# Mutating an antibody Fv against a DUF4326 domain-containing protein

Target, a DUF4326 domain-containing protein: MPERIQRRRTKGWRMPEGAIYVGRPTKWGNPYALDIYRTDYPEYADQPGEWRRMATSDFHGLVTGRWDRFDDIPDYPRDAITELRGHDLVCWCPLDQPCHADVLLELANA

Starting Fv, with heavy chain (HC) and light chain (LC) each numbered sequentially: VH: QVQLQQSGPGLVKPSGTLSLTCAVSGASISSLSVWSWVRQSPGRGLEWIGGILLRDLTFYSPSLKSRVTMSVDQPKNQFSLHLTSVTAADTAVYYCAREDQGFDYWGQGTLVTVSS VL: DIQLTQSPSSLSVSVGDRVTITCRASQAIYKNLAWYQQKPGKAPKLLLYAADKLQSGVPSRFSGSGSGTDFTLTISSLQPEDFATYYCQHDRPWSFFGGGTKVEIK

Predicted structure:
């Protein structure tokens, strides 16, 4: 079963064979950068993970069509999501936090 | 056609737990939809409580986050709301709803009264 | 948190009138706004999404406009079935509703 893997900066960490990195600047990266929420929702700075939940929810809406794309958000390559089928997905997000890769796992392997 | 059918008790004692279930027919509870709860108190407007996607990724209203949990029972095609430590301020009509572009399907509503 | 302020809170109008309801967001929300109609004892009904897109099965006399912070729902010629309460809703990143506008018979 494909799963999310956290990329790390520690010595000796290596990308698992067959896994795909889906963070920025790849085409699968979440265009809803955390900077947006730090700017727009500074009152949540002391609540770990809330900005990540916001970014993940917005990403889900973008790729499932729950809302229209903003003019200032780049087109997301929804057709390219099928390329991720069967692959473990790698991003920087801690495994106990929400991540756009969780959305990609569900969509790619549906 | 998609239908949402609510069940659960309409009377809850103060400090108790409000528990409601929404049964979905005409569609599968899938990871692609957001399954939500919204309430409306008498004389007040609508208040979003939270939603769940991917069976376990929850999004809760900041004002209710500490008291609310939601879950999916995939074999039964149902999702549930639990709100703890209720007071009279939690008396409301509770709706389940599916979110796609907007809340396009709603349950029938359940009046829950918090009273001794 | 985003706040939505609807105005007016109520209207007294006649069949055939042009009705305009406004919703103002406390910060820019682009076109991420929906409109709902609710009649007593019933669940809300989705009218418009993405500020100006009409939900399937909703009469064309309903229209929406706006982007950013100021949004409008218009009923071009009010019909008897349109007496109801109307709500705006912003759904990103969390969902919030406006306080409602009651449209009632004069």
């Amino acid at each position: 079963m494909p799963e999310r893997i956290q990329r790390r900066r520690t010595k000796g960490w290596r990308m698992p064979e067959g896994a795909i990195y889906v963070g920025r600047p790849t085409k699968w990266g979440n265009p809803y950068a955390l900077d947006i929420y730090r700017t727009d929702y500074p009152e949540y700075a002391d609540q770990p993970g809330e900005w990540r939940r916001m970014a993940t929810s917005d990403f889900h809406g973008l790729v499932t069509g729950r809302w229209d794309r903003f003019d200032d958000i780049p087109d997301y390559p929804r057709d390219a999501i099928t390329e991720l089928r069967g692959h473990d997905l790698v991003c920087w997000c801690p495994l106990d936090q929400p991540c756009h890769a969780d959305v990609l796992l569900e969509l790619a392997n549906a | 056609q998609v239908q949402l059918q609510q069940s659960g008790p309409g009377l809850v004692k103060p400090s108790g737990t409000l528990s409601l279930t929404c049964a979905v027919s005409g569609a599968s509870i899938s990871s692609l939809s957001v399954w939500s709860w919204v309430r409306q108190s008498p004389g007040r407007g609508l208040e979003w409580i939270g939603g769940i996607l991917l069976r376990d990724l929850t999004f809760y209203s900041p004002s209710l986050k500490s008291r609310v949990t939601m879950s999916v029972d995939q074999p039964k095609n149902q999702f549930s709301l639990h709100l703890t430590s209720v007071t009279a301020a939690d008396t409301a009509v509770y709706y389940c709803a599916r979110e796609d572009q907007g809340f396009d399907y709603w349950g029938q509503g359940t009046l829950v009264t918090v009273s001794s | 948190d985003i706040q939505l302020t609807q105005s007016p809170s109520s209207l007294s109008v006649s069949v055939g009138d042009r009705v305009t309801i406004t919703c103002r967001a406390s910060q820019a929300i682009y076109k991420n706004l929906a409109w709902y109609q609710q009649k007593p004892g019933k669940a809300p009904k989705l009218l418009l999404y993405a500020a100006d897109k009409l939900q399937s099965g909703v009469p064309s006399r309903f229209s929406g406009s706006g982007s950013g912070t100021d949004f409008t729902l218009t009923i071009s010629s009010l019909q008897p079935e349109d007496f109801a309460t109307y709500y705006c809703q912003h759904d990103r990143p969390w969902s919030f509703f406006g306080g409602g506008t009651k449209v009632e018979i004069k």

All structures and binding outcomes here are computed predictions, and none has been measured.

## Trial 1

Problem: Does HC L54F + LC I29Y + LC Y30E reduce predicted binding?

Solution: No, predicted binding holds. HC F54 keeps the leucine's packing against target D102 and V103, exchanging E106 for H60. LC Y29 adds a hydrogen bond to target Y41, while LC E30 gives up most of the tyrosine's contact with target F70. Gains and losses may cancel. The starting Fv remains the working design.

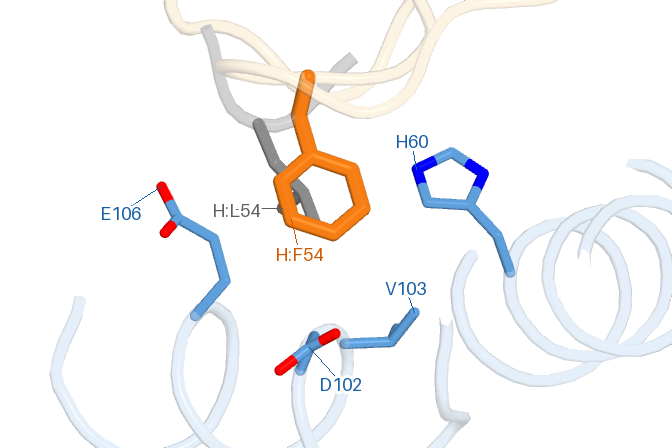
HC L54F beside target H60, D102, V103 and E106, with the old side chain gray, the new one orange and target residues blue. In every panel, a dashed line is a polar contact in that particular model; the text counts only contacts that most of the models share.

## Trial 2

Problem: Say the binder carries HC S31E + L54R + T58D. Gain, loss, or no real change in modelled binding?

Solution: A modelled loss, so the mutations are dropped. HC R54 forms a salt bridge with target E106 but abandons the packing against D102 and V103. HC D58 loses the backbone hydrogen bond to target R53, and HC E31 finds no steady partner. LC D1 and P93 also lose contacts. One new charge pair apparently cannot repay all this.

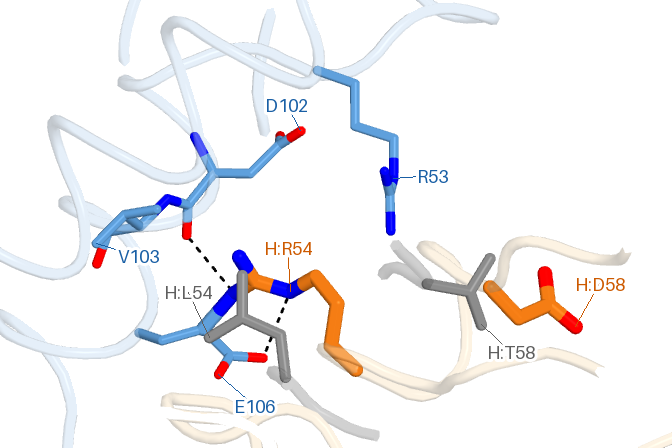
HC L54R + T58D with target R53, D102, V103 and E106.

## Trial 3

Problem: What is the expected affinity change for HC D100N + LC Y30P + LC D91W?

Solution: None to speak of is expected, and the working design stands. LC P30 still lies against target F70, and HC N100 stays peripheral. LC W91 meets target W67 more fully than the aspartate does, but LC P93 loses target Y41.

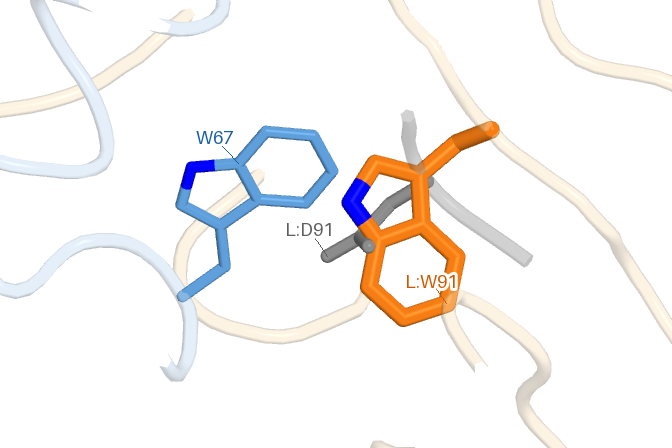
LC D91W with target W67.

## Trial 4

Problem: Is the predicted effect of LC W94F on affinity enhancing, neutral, or detrimental?

Solution: It is predicted to be enhancing, and it joins the working design. In CDR-L3, phenylalanine keeps the tryptophan's contact with target M54 and adds Y44. Elsewhere, HC L53 gains target S57. The smaller ring may let the surfaces settle together more closely.

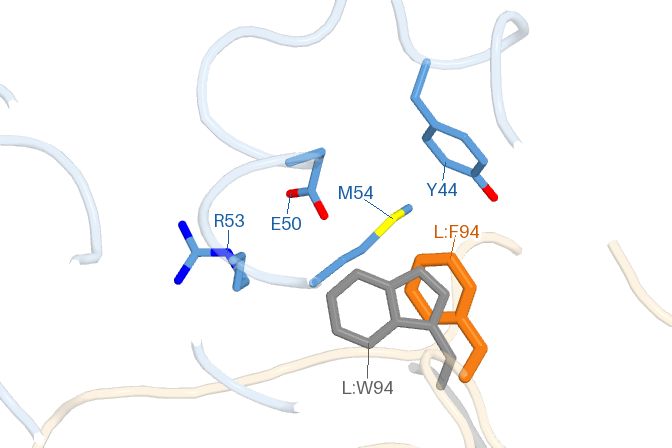
LC W94F with target Y44, E50, R53 and M54.

## Trial 5

Problem: Is HC E99W + LC K31N + LC R92G harmful or helpful to the modelled complex?

Solution: Very harmful in the model, so it is discarded. Glycine at LC 92 removes a salt bridge to target D58 and packing against Y32 and W67. HC W99 still meets target R66 but cannot pair with its charge, and LC N31 only grazes the target. The lost charge pairs and packing are plausible causes, though this trial cannot separate them.

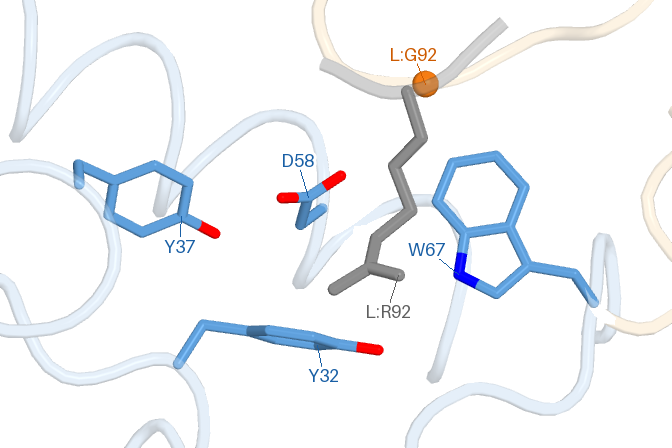
LC R92G with target Y32, Y37, D58 and W67.

## Trial 6

Problem: Does HC S33L + R55D + L57R reduce predicted binding?

Solution: Yes, predicted binding falls sharply, and the working design stays. The variant cannot be placed reliably, so its contacts are unknown. In the working design, HC S33 skims target H60, HC R55 pairs with target E106, and HC L57 rests against target T56 and P98. An acid facing E106 and a charge in the leucine's place could both be unfavorable.

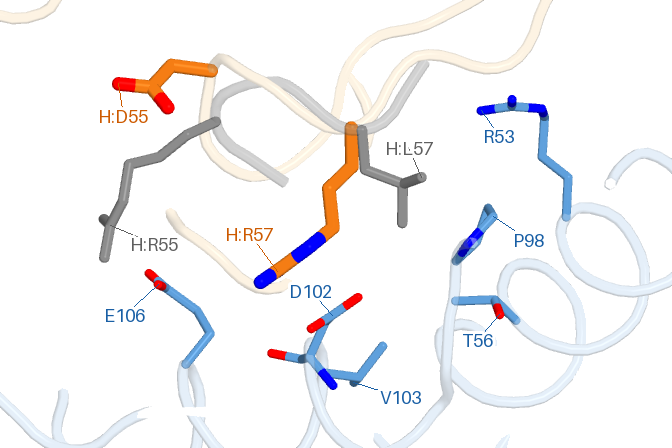
HC L57R + R55D, laid onto the working design's pose, with target R53, T56, P98 and E106.

## Trial 7

Problem: Say the binder carries HC L32I + LC A50G + LC D91Q. Gain, loss, or no real change in computed binding?

Solution: No real change is computed, and nothing is kept. HC I32 retains target L107, adds H60, T64 and E106, and makes a backbone hydrogen bond to H60. LC G50 still grazes target D68, and LC Q91 still meets target W67. The contacts do not explain why no gain follows.

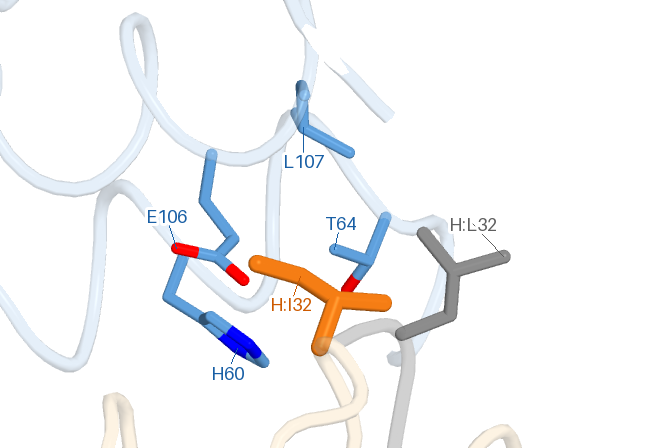
HC L32I with target H60, T64, E106 and L107.

## Trial 8

Problem: What is the expected affinity change for HC I29M + HC T58P + LC K31N?

Solution: An increase is expected, and all three enter the working design. HC 29 has no steady target contact before or after. HC P58 preserves the backbone hydrogen bond to target R53, and LC N31 now brushes target D68 and R69. HC Q101 gains packing against target G65, while HC E99 loses its salt bridge to target R66. Proline may stiffen CDR-H2, but the contacts offer no clear explanation, and no single mutation can take the credit.

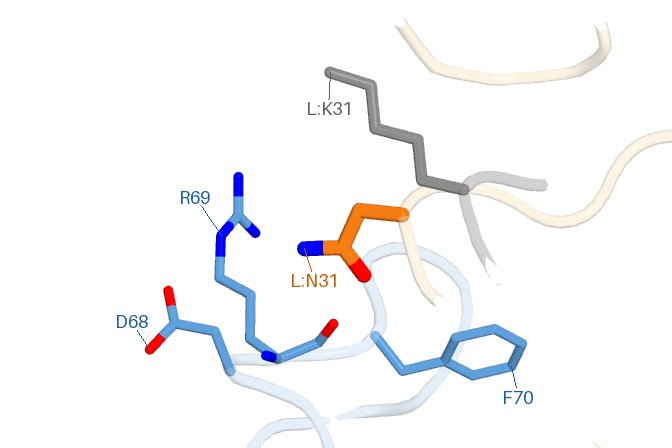
LC K31N with target D68, R69 and F70.

## Trial 9

Problem: How would you classify the predicted effect of HC L54S + LC Y30I + LC R92I: enhancing, neutral, or detrimental?

Solution: The prediction is strongly detrimental, and the set is rejected. No dependable pose emerges. The mutations replace HC L54 at target H60, D102, V103 and E106, LC Y30 at target F70, and LC R92, the charge partner of target D58. Disturbing anchors on both chains at once is the likely cause.

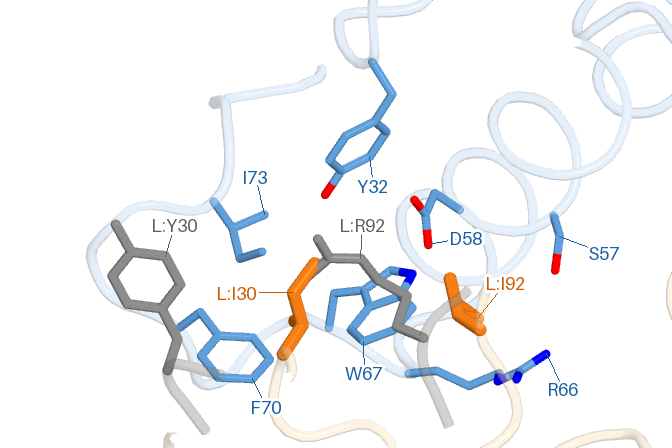
LC R92I + Y30I with target Y32, D58, W67 and F70.

## Trial 10

Problem: Is HC E99W alone harmful or helpful to the modelled complex?

Solution: Harmful in the model, so glutamate stays. In CDR-H3, tryptophan reaches target H60 and W67 as well as R66, but the pose shifts. HC S31, R55 and Q101 lose polar links to target H60, E106 and G65, respectively. The ring may be too bulky here, and it cannot complement the charge on target R66. The larger drop in trial 5 suggests that LC R92G adds a cost of its own.

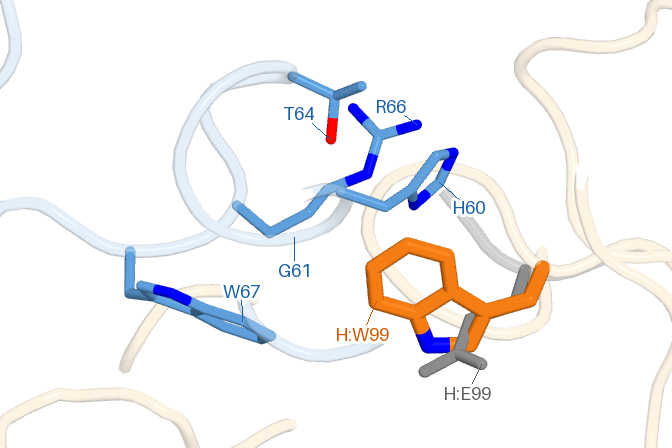
HC E99W with target H60, T64, R66 and W67.

## Trial 11

Problem: Does HC D104E reduce predicted binding?

Solution: No, predicted binding holds, and the working design is unchanged. Neither acid makes steady target contact. The three polar links lost in trial 10 vanish here too, perhaps offset by new HC L32 contacts and a restored salt bridge from HC E99 to target R66. Those links therefore appear replaceable.

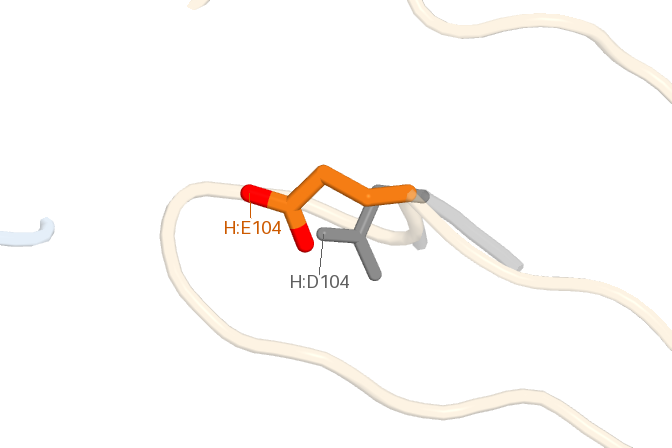
HC D104E, with no target residue close enough to draw.

## Trial 12

Problem: Say the binder carries HC L57I + HC Q101E + LC P93R. Gain, loss, or no real change in modelled binding?

Solution: A modelled loss, so none is kept. LC R93 retains target Y41 and M54 and adds contacts, including a salt bridge to D58. However, HC E101 loses the glutamine's hydrogen bond to the target G65 backbone and most contact with R66. HC I57 trades target T56 for R53, and neighboring HC L54 and F59 lose some packing. The HC losses seem to outweigh the new contacts.

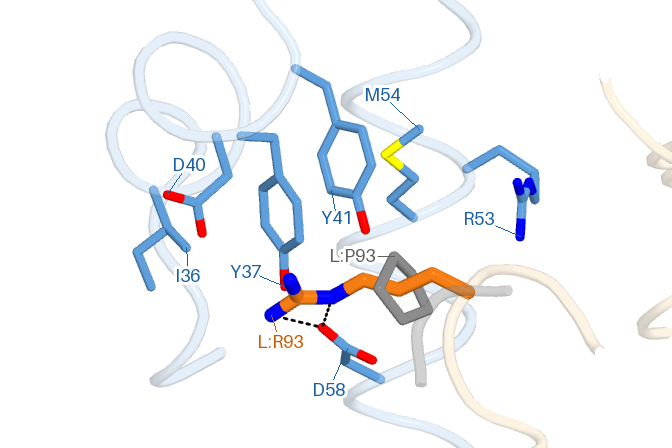
LC P93R with target Y37, Y41, R53, M54 and D58.

## Trial 13

Problem: What is the expected affinity change for HC L53M + L54I + D100P?

Solution: A large decrease is expected, and the working design stands. The pose shifts: HC 53 moves from target S57 and H60 to R53 and P98, and HC I54 loses all the leucine's steady contacts. HC P100 grazes target S57 instead of R66. Side-chain shape in CDR-H2 may matter beyond hydrophobicity, or proline may distort CDR-H3.

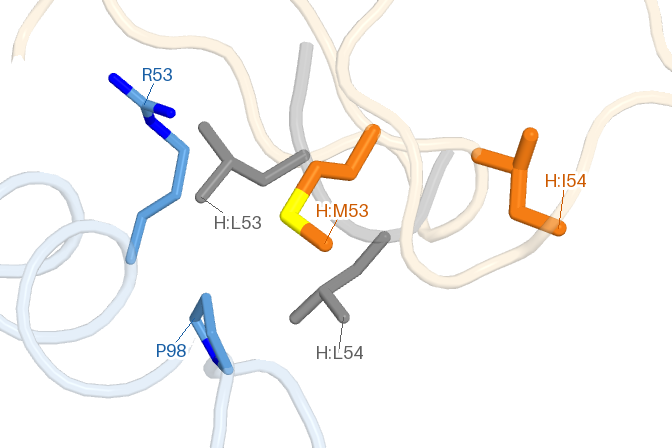
HC L53M + L54I with target R53 and P98, the old binder laid onto the new pose.

## Trial 14

Problem: Is the predicted effect of HC S31G on affinity enhancing, neutral, or detrimental?

Solution: It is predicted to be enhancing, and it is carried forward. Serine in CDR-H1 makes a backbone hydrogen bond to target H60 and also hydrogen-bonds to E106. Glycine reaches both through its backbone, and HC L32 gains packing against target E106. Removing the side chain probably lets the loop approach more closely.

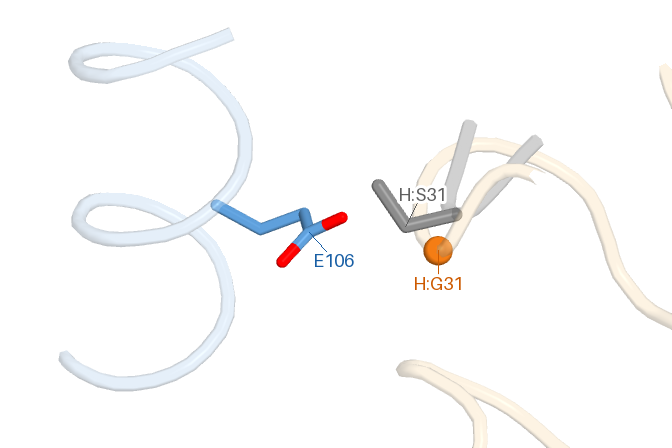
HC S31G with target E106.

## Trial 15

Problem: Is HC S33Q harmful or helpful to the modelled complex?

Solution: Neither, as it is roughly neutral in the model, and it is not kept. Like serine, glutamine only skims target H60, so the extra length apparently finds no partner. HC L32 loses target T64 at little evident cost.

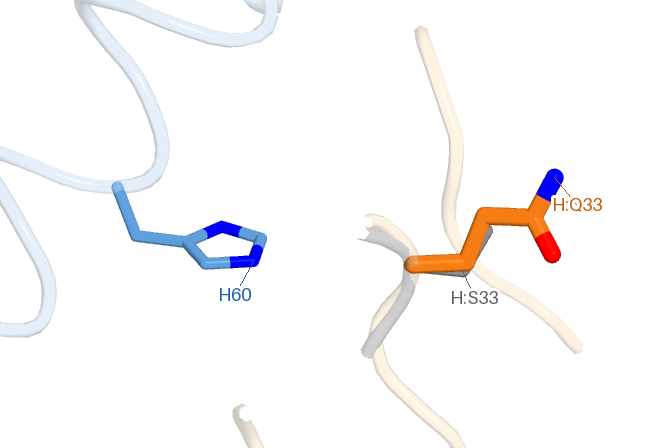
HC S33Q with target H60.

## The final design and what the target favors

The best design carries HC I29M + S31G + T58P and LC K31N + W94F. It is predicted to bind far better than the starting Fv, with a confidently modelled interface.

Final sequence: VH: QVQLQQSGPGLVKPSGTLSLTCAVSGASMSGLSVWSWVRQSPGRGLEWIGGILLRDLPFYSPSLKSRVTMSVDQPKNQFSLHLTSVTAADTAVYYCAREDQGFDYWGQGTLVTVSS VL: DIQLTQSPSSLSVSVGDRVTITCRASQAIYNNLAWYQQKPGKAPKLLLYAADKLQSGVPSRFSGSGSGTDFTLTISSLQPEDFATYYCQHDRPFSFFGGGTKVEIK

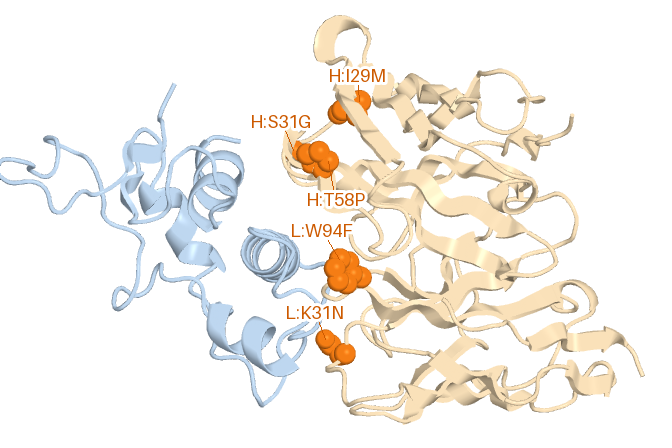
The final complex, with the target pale blue, the binder pale orange and the mutated side chains as orange spheres.

The predictions favor a hydrophobic CDR-H2: HC L53, L57 and F59 along the target helix from R53 to H60, and leucine or possibly phenylalanine at HC 54 against target D102 and V103. Complementary charges surround this patch, with LC R92 at target D58, HC E99 at target R66 and HC R55 at target E106. HC Q101 and P58 add hydrogen bonds to target G65 and R53, respectively.

Both isolated gains come from smaller residues: glycine at HC 31 near target E106, and phenylalanine at LC 94 against target M54. The predictions disfavor tryptophan at HC 99. Less certainly, because the evidence comes from combined mutations, they disfavor removing LC R92, placing polar residues at HC 54 or 57, and placing acids at HC 55 or 101. Extra contacts at one position are no guarantee of better predicted binding, especially when the pose shifts.